The target is an FCD domain-containing protein from Burkholderiales.

Target sequence: MCDMLRYNQGNRGRTPPMTDASVPARSTLEYVVDSLRQAILSGRLVPGQRLVEADLTRELGVSRGPVRESFRRLSAEGLVESIPNQTTMVKRYSHLEMKELFEVRAALEALAAGRAARRMDEACVRERFLKATQPIWEDHHAMSPAAYFEENRRFHQAIADECGNAKLSDFIGRLQLPMLMFQLGNAIHGEALQESVNEHRLIAQAIVSGDADKSAQLMRDHLIRASEFIDRMPADTFRP

Starting minibinder sequence: RRLSFSTQLPAGQRATQFLQREEEERGIAMYTREAVERFQEYAVEQGDPDLQAWAEQYYEQLFEQ

In silico complex, binder last:
């Protein structure tokens, strides 16, 4: 039995959900942050590209305050980087920074996998997890790198979503956005893609079986292998 | 010479689409020196001076001290 019937957000007897075109539900700051995040993640703003306040205020129809604050917010998310003397740009990661991100991911996502495994005796948790991860069982023989990146993101997020620790899930989700930005180059394909999918299947099986220690170990090993893969990418893929 | 947001969106989108295609078709990693040099050549082939300037600045932003 899954409780998906309550999505009231503290509305006191008001009709939820609102179709909210009539009231901007989000602040100007959130509008700017969302717009820039989507431009970065869609590739309309590319890694290393300089972001200019005057252009953004004009293009987005906003004042400079929200734009400046959005840069701080996006920098905290790892999507932009501000350099002393007023240069802000779309974040570009060094090889070392990417290795460091994988190390943090390995620790956090191993913890999430073990926690998700301990919750598989809850039927709703198991049903959501199986549904969210179902695509890993499809044929991946001709899968494009872009399709693989999206499936990979969803697989890791599904585990985080079911770990029962909202802070952990939030931190893992924040780490996926920078990883997506940097995993577009020299994309995984062929035998390496199949190996990754096989590893996802082993992790999912360990989780569904309720084996917390094996789930954590398999996830950690998976992310260590992925970190080693970036050592084979061309050096100029990364910020020096 | 700096990239503006209104100029950057069309050029950035074109760069991403080109780089993705090169990666898929030729195995050239995106955002490498080789890939961006190929984009510069593409911009020349298109006969688009604004795109050419954008591509030159982008190369400089990524690869020059």

Every structure and binding outcome here is a computational prediction, and none comes from an experiment.

## Candidate 1

What happens when the starting binder takes the loop swaps A29S+Y31W?

Prediction: The pair is predicted to diminish binding sharply. Binder A29 and Y31 originally rest against target P234 and P47, respectively. With a more polar serine and a bulkier tryptophan beside these prolines, the binder has no reliable placement. Either swap could be responsible.

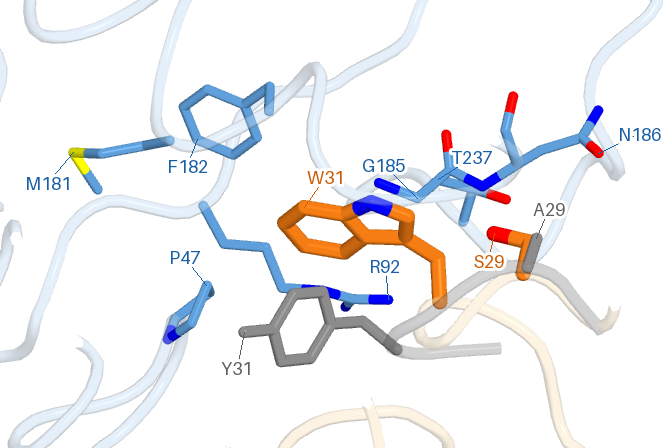
Binder A29S+Y31W near target P47, N186 and T237, with old side chains in gray, new ones in orange and target residues in blue. Dashes in these pictures mark polar contacts in a single prediction; some don't hold up in repeat predictions, and the text doesn't count them.

## Candidate 2

How does the binder respond to R33K, in its second helix?

Prediction: This swap is predicted to be highly damaging. Binder R33 hydrogen-bonds through its backbone to target D236. Lysine keeps both that backbone and the positive charge, so the contact does not explain why the modelled complex becomes uncertain.

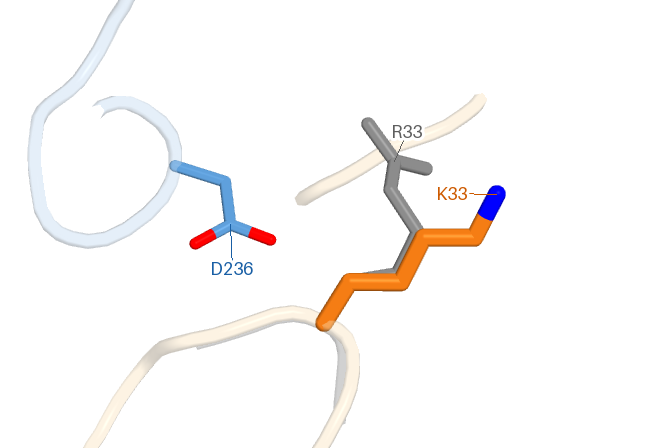
Binder R33K beside target D236.

## Candidate 3

What does Q13K do in the binder's first helix?

Prediction: The candidate is expected to be a much weaker binder. Binder Q13 lies against target R44, and no dependable arrangement emerges with lysine. Repulsion is a plausible cause, since a positive charge replaces a neutral amide beside an arginine.

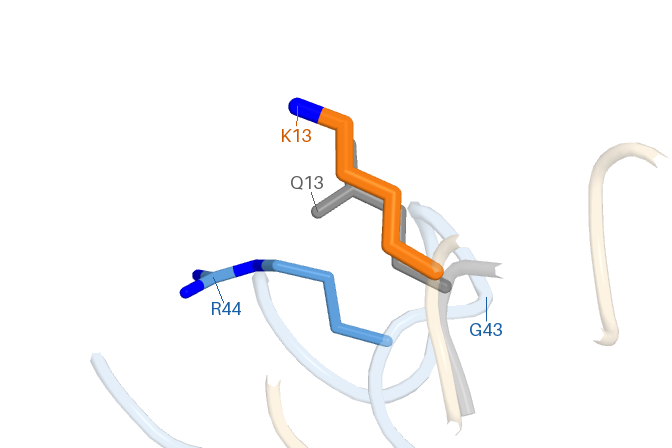
Binder Q13K beside target G43 and R44.

## Candidate 4

What if the binder's loop receives A29L alone?

Prediction: Leucine is predicted to diminish binding greatly. The small binder A29 fits against target P234, whereas the leucine version cannot be placed with confidence. There may be too little room for a branched side chain, even a nonpolar one.

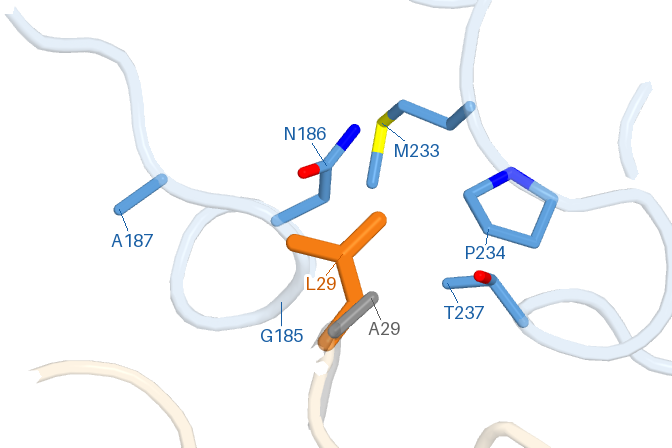
Binder A29L near target N186, A187 and P234.

## Candidate 5

How does the starting binder fare with E23L+R33K?

Prediction: Together these swaps are predicted to boost binding. In the first helix, binder E23 touches target A187 and hydrogen-bonds to its backbone. L23 gives up that bond but keeps the contact, and adds both packing and a backbone hydrogen bond with target H189. Binder K33 retains the bond to target D236 and also leans against it.

Because R33K alone fares badly, the gain appears to depend on leucine, whose nonpolar surface may suit the alanine and histidine ring. Both swaps enter the working design.

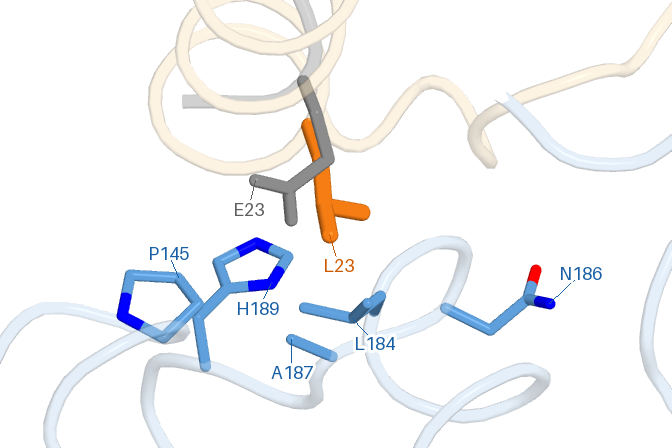
Binder E23L near target P145, A187 and H189.

## Candidate 6

What follows from F63Q, in the binder's third helix?

Prediction: A far weaker binder is expected. Binder F63 only grazes target R92 and D236, yet glutamine leaves the complex poorly defined. Such light contacts hardly explain the loss, though the aromatic ring might support the binder's own fold.

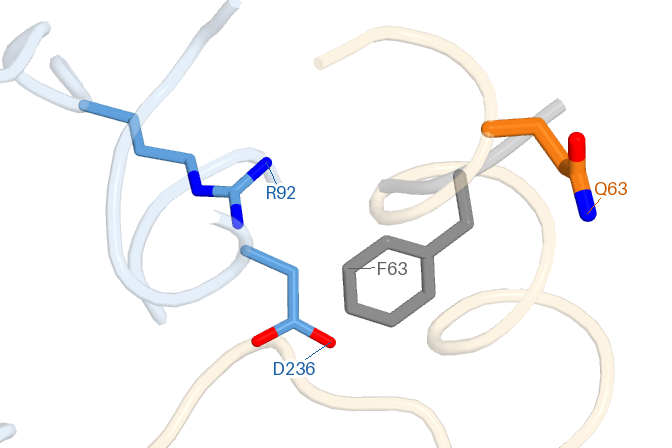
Binder F63Q near target R92 and D236.

## Candidate 7

What is the effect of A15L, in the first helix?

Prediction: The swap is predicted to be advantageous. Binder A15 has no consistent contact with the target, but leucine reaches target V46, a pairing that probably buries more nonpolar surface. Elsewhere, binder L62 gains contact with target G48, while binder K33 stops packing against target D236. The working design takes on A15L.

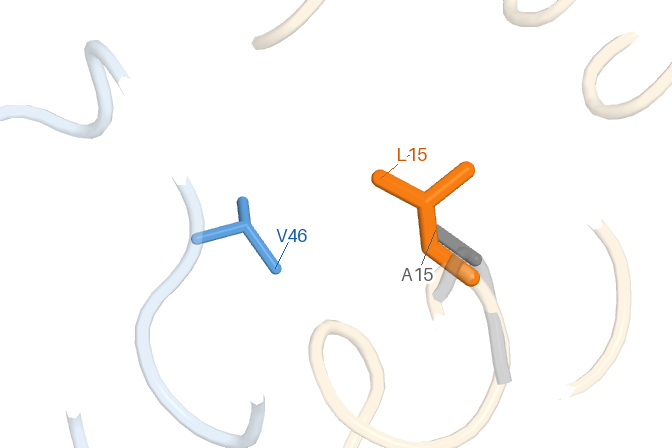
Binder A15L beside target V46.

## Candidate 8

How does the working design respond to G12L+A29D?

Prediction: This combination is predicted to be severely damaging. Binder G12, in the first helix, skims target G43, R44 and V46, and binder A29 meets target P234. The candidate has no convincing bound structure. Leucine might crowd the helix, or aspartate might be costly to bury beside proline, but the effects cannot be separated.

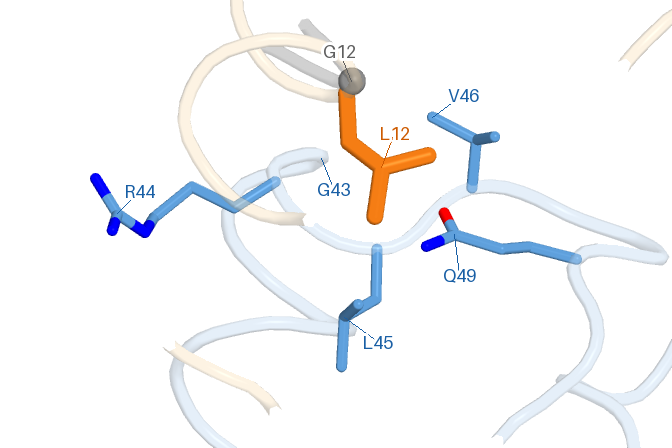
Binder G12L near target G43, R44, V46 and Q49.

## Candidate 9

What happens with Y58L+Q61R, both in the third helix?

Prediction: These swaps are predicted to diminish binding steeply. Binder Y58 covers target V46 and hydrogen-bonds to the backbone of target P47, while binder Q61 lies along target R50. The new contacts are uncertain. Leucine lacks tyrosine's hydroxyl, and arginine brings a like charge toward target R50, so either could contribute.

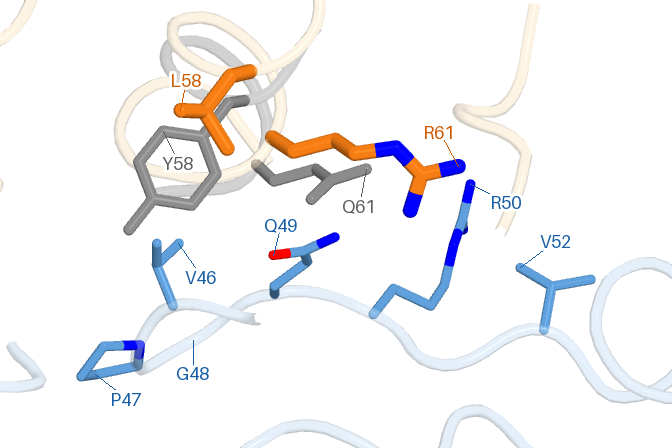
Binder Y58L+Q61R near target V46, P47 and R50.

## Candidate 10

What does T16L bring to the first helix?

Prediction: The result is expected to be a weaker binder. Binder T16 sits against target G43 and hydrogen-bonds to its backbone. Leucine loses both interactions and touches target F182 instead. The new hydrophobic contact apparently does not repay the loss of a well-placed polar one, and T16 stays.

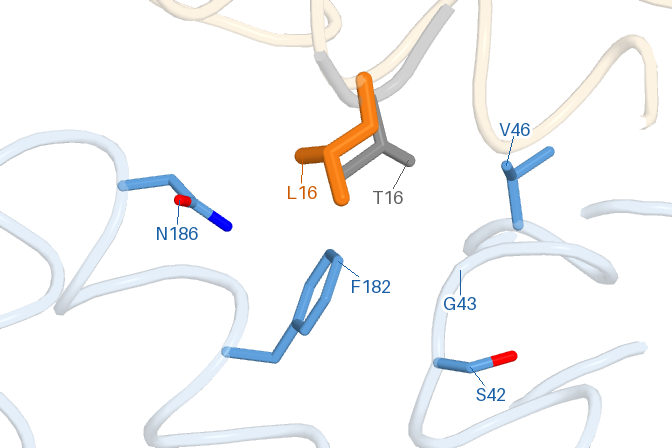
Binder T16L near target G43 and F182.

## Candidate 11

How do R2E+F63H, at opposite ends of the binder, play out?

Prediction: The pair is predicted to be very damaging. Binder R2 is close to the like-charged target R58, and binder F63 now contacts target D236. Glutamate might be expected to ease the repulsion, yet no clear binding mode emerges. Losing phenylalanine is a possible cause, given F63Q, but neither swap is isolated here.

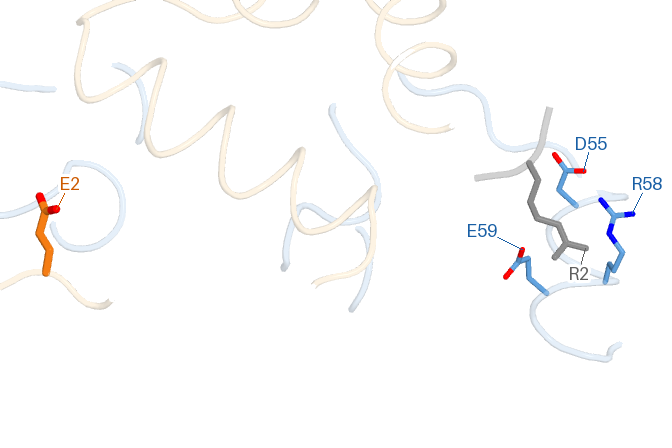
Binder R2E near target D55, R58 and E59.

## Candidate 12

What about S6A+V36L, in the binder's first and second helices?

Prediction: This candidate is expected to be a stronger binder. Binder S6 only brushes target E59, and binder A6, V36 and L36 make no lasting target contact, so the interface offers no explanation. Alanine and leucine generally favor helices more than serine and valine do, and may steady the fold. Both swaps are carried forward.

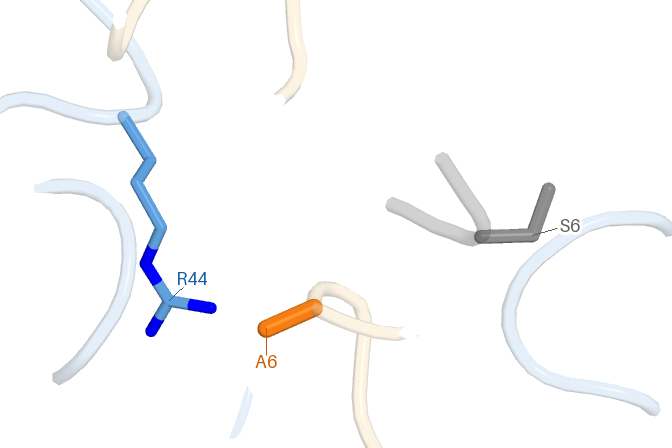
Binder S6A with target R44.

## Candidate 13

What comes of T32H+F63K?

Prediction: Together they are predicted to diminish binding markedly. Binder T32 nestles among target P234, D236 and T237, while binder F63 lightly touches target R92 and D236. After the swaps, the binder's position is unresolved. Histidine may be too bulky for the loop site, although every candidate that replaces F63 fares badly, so the cause remains open.

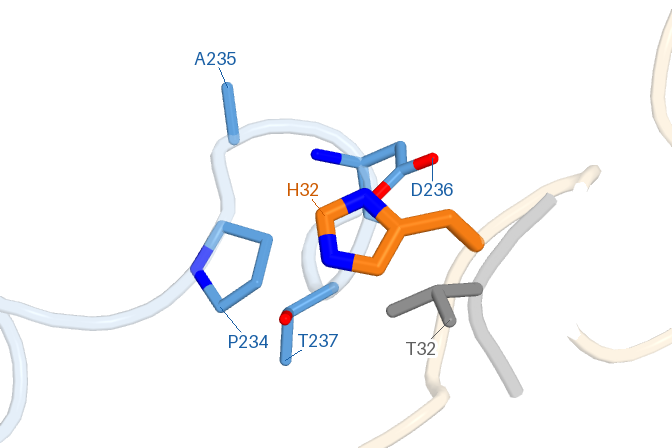
Binder T32H near target P234, D236 and T237.

## Candidate 14

How does P10R, in the first helix, affect the design?

Prediction: It is predicted to boost binding substantially. Binder P10 touches target R44, whereas R10 has no persistent target partner. The gains appear nearby: binder F5 regains contact with target L45, and binder Q8 recovers its hydrogen bond to target Q49 and adds one to target D55.

Proline cannot donate a backbone hydrogen bond, so removing it may let the helix form better and position its neighbors. P10R joins the working design.

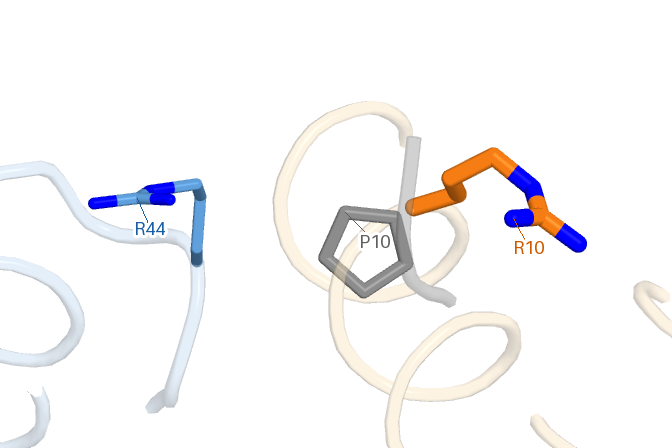
Binder P10R with target R44.

## Candidate 15

What happens when the third helix takes L62W?

Prediction: Tryptophan is predicted to be damaging. Binder L62 fits against target G48 and R92. W62 contacts target P47 and R92 and forms hydrogen bonds with target R92 and D236. Meanwhile, binder Y31 loses its packing with target V46, binder K33 its packing with target D236, and binder Q61 its bond to target R50. The large ring seems to gain contacts at its neighbors' expense.

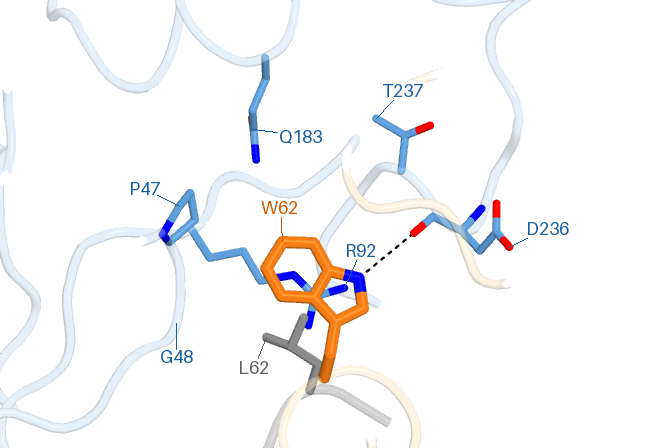
Binder L62W near target P47, G48, R92 and D236.

## Candidate 16

How does the binder fare with S4N+Y58M?

Prediction: A weaker binder is expected. Near the start of the binder, N4 meets target E59 more fully than S4 does. Binder M58 keeps tyrosine's contacts with target V46 and Q49, but neither touches nor hydrogen-bonds to target P47.

The binder's loop gains contacts with target N186 and A187, while binder T32, W54 and L62 part from target T237, V46 and R92, respectively. The missing tyrosine bond may matter, but S4N could also contribute.

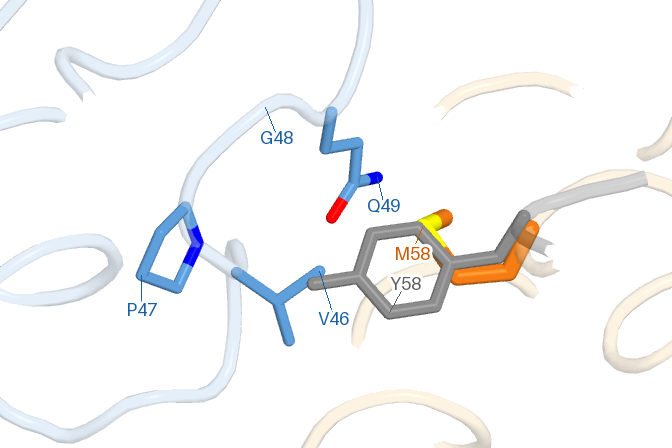
Binder Y58M near target V46, P47 and Q49.

## Candidate 17

What does G12N do in the first helix?

Prediction: The swap is predicted to be tolerated, leaving binding about the same. Where binder G12 hardly reaches the target, N12 contacts target R44 and V46 and hydrogen-bonds to target Q49 and the R44 backbone. Binder R2 also gains a salt bridge to target D55, and the loop engages target N186 and A187.

However, binder Q8 loses its bond to target D55, and binder W54 leaves target V46. Gains and losses may cancel, and the working design keeps glycine.

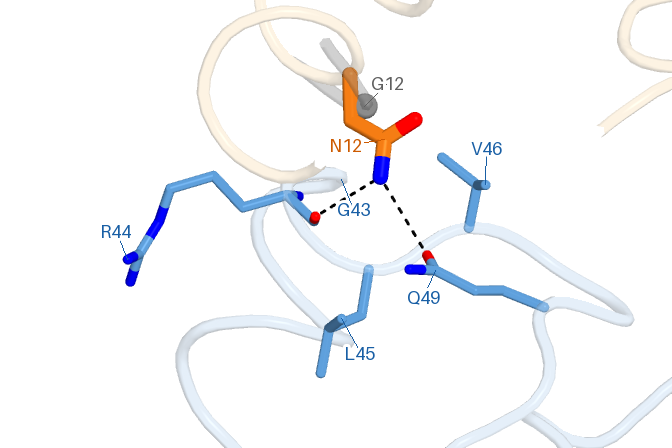
Binder G12N near target R44, V46 and Q49.

## Candidate 18

What is the effect of Q61Y, in the third helix?

Prediction: Tyrosine is predicted to diminish binding. Binder Q61 rests against target R50 and hydrogen-bonds to its backbone. Y61 spreads across target G48, R50 and M89 but lacks that bond, which suggests that the bond is worth more here than broader packing. Glutamine stays.

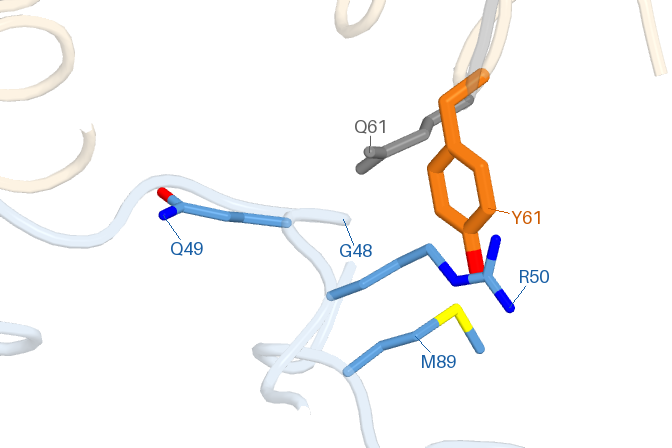
Binder Q61Y near target G48, R50 and M89.

## What the target favors

The best design overall is candidate 14, which carries S6A+P10R+A15L+E23L+R33K+V36L and is expected to be a far stronger binder than the starting sequence.

Final sequence: RRLSFATQLRAGQRLTQFLQRELEERGIAMYTKEALERFQEYAVEQGDPDLQAWAEQYYEQLFEQ

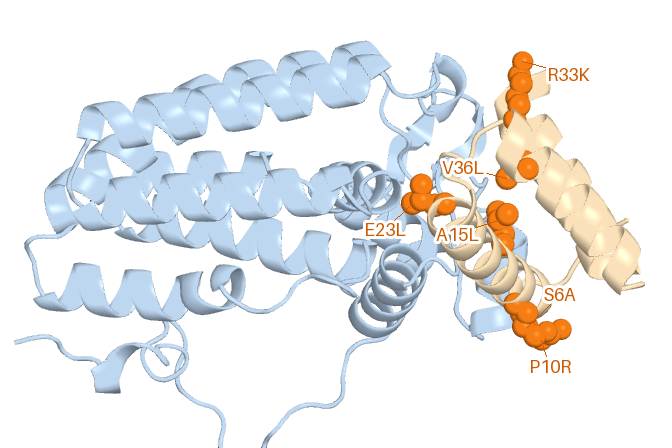
The final complex, with the target in pale blue, the binder in pale orange and side chains that differ from the start as orange spheres.

The predictions favor nonpolar side chains around the target loop from G43 to R50. Binder F5 and L9 meet target L45, binder L15, Y31, W54 and Y58 surround target V46, and binder L62 lies against target G48 and R92. Leucine is also favored at binder position 23, against target A187 and H189.

Among these, the models prefer side chains that can hydrogen-bond. Binder T16, Y58 and Q61 bond to the backbone of target G43, P47 and R50, respectively, and binder Q8 bonds to target Q49 and D55. The compact binder residues A29 and T32 sit against target P234, with the backbone of binder K33 holding target D236. Helix-friendly residues may help even without touching the target, most clearly in place of proline at binder position 10.

On the binder, the predictions argue against lysine at position 13 beside target R44, bulkier side chains at 29 or 62, and replacing F63 despite its modest contacts. They also disfavor trading the hydrogen bonds at 16 and 61 for larger hydrophobic or aromatic side chains, even when these reach new parts of the target.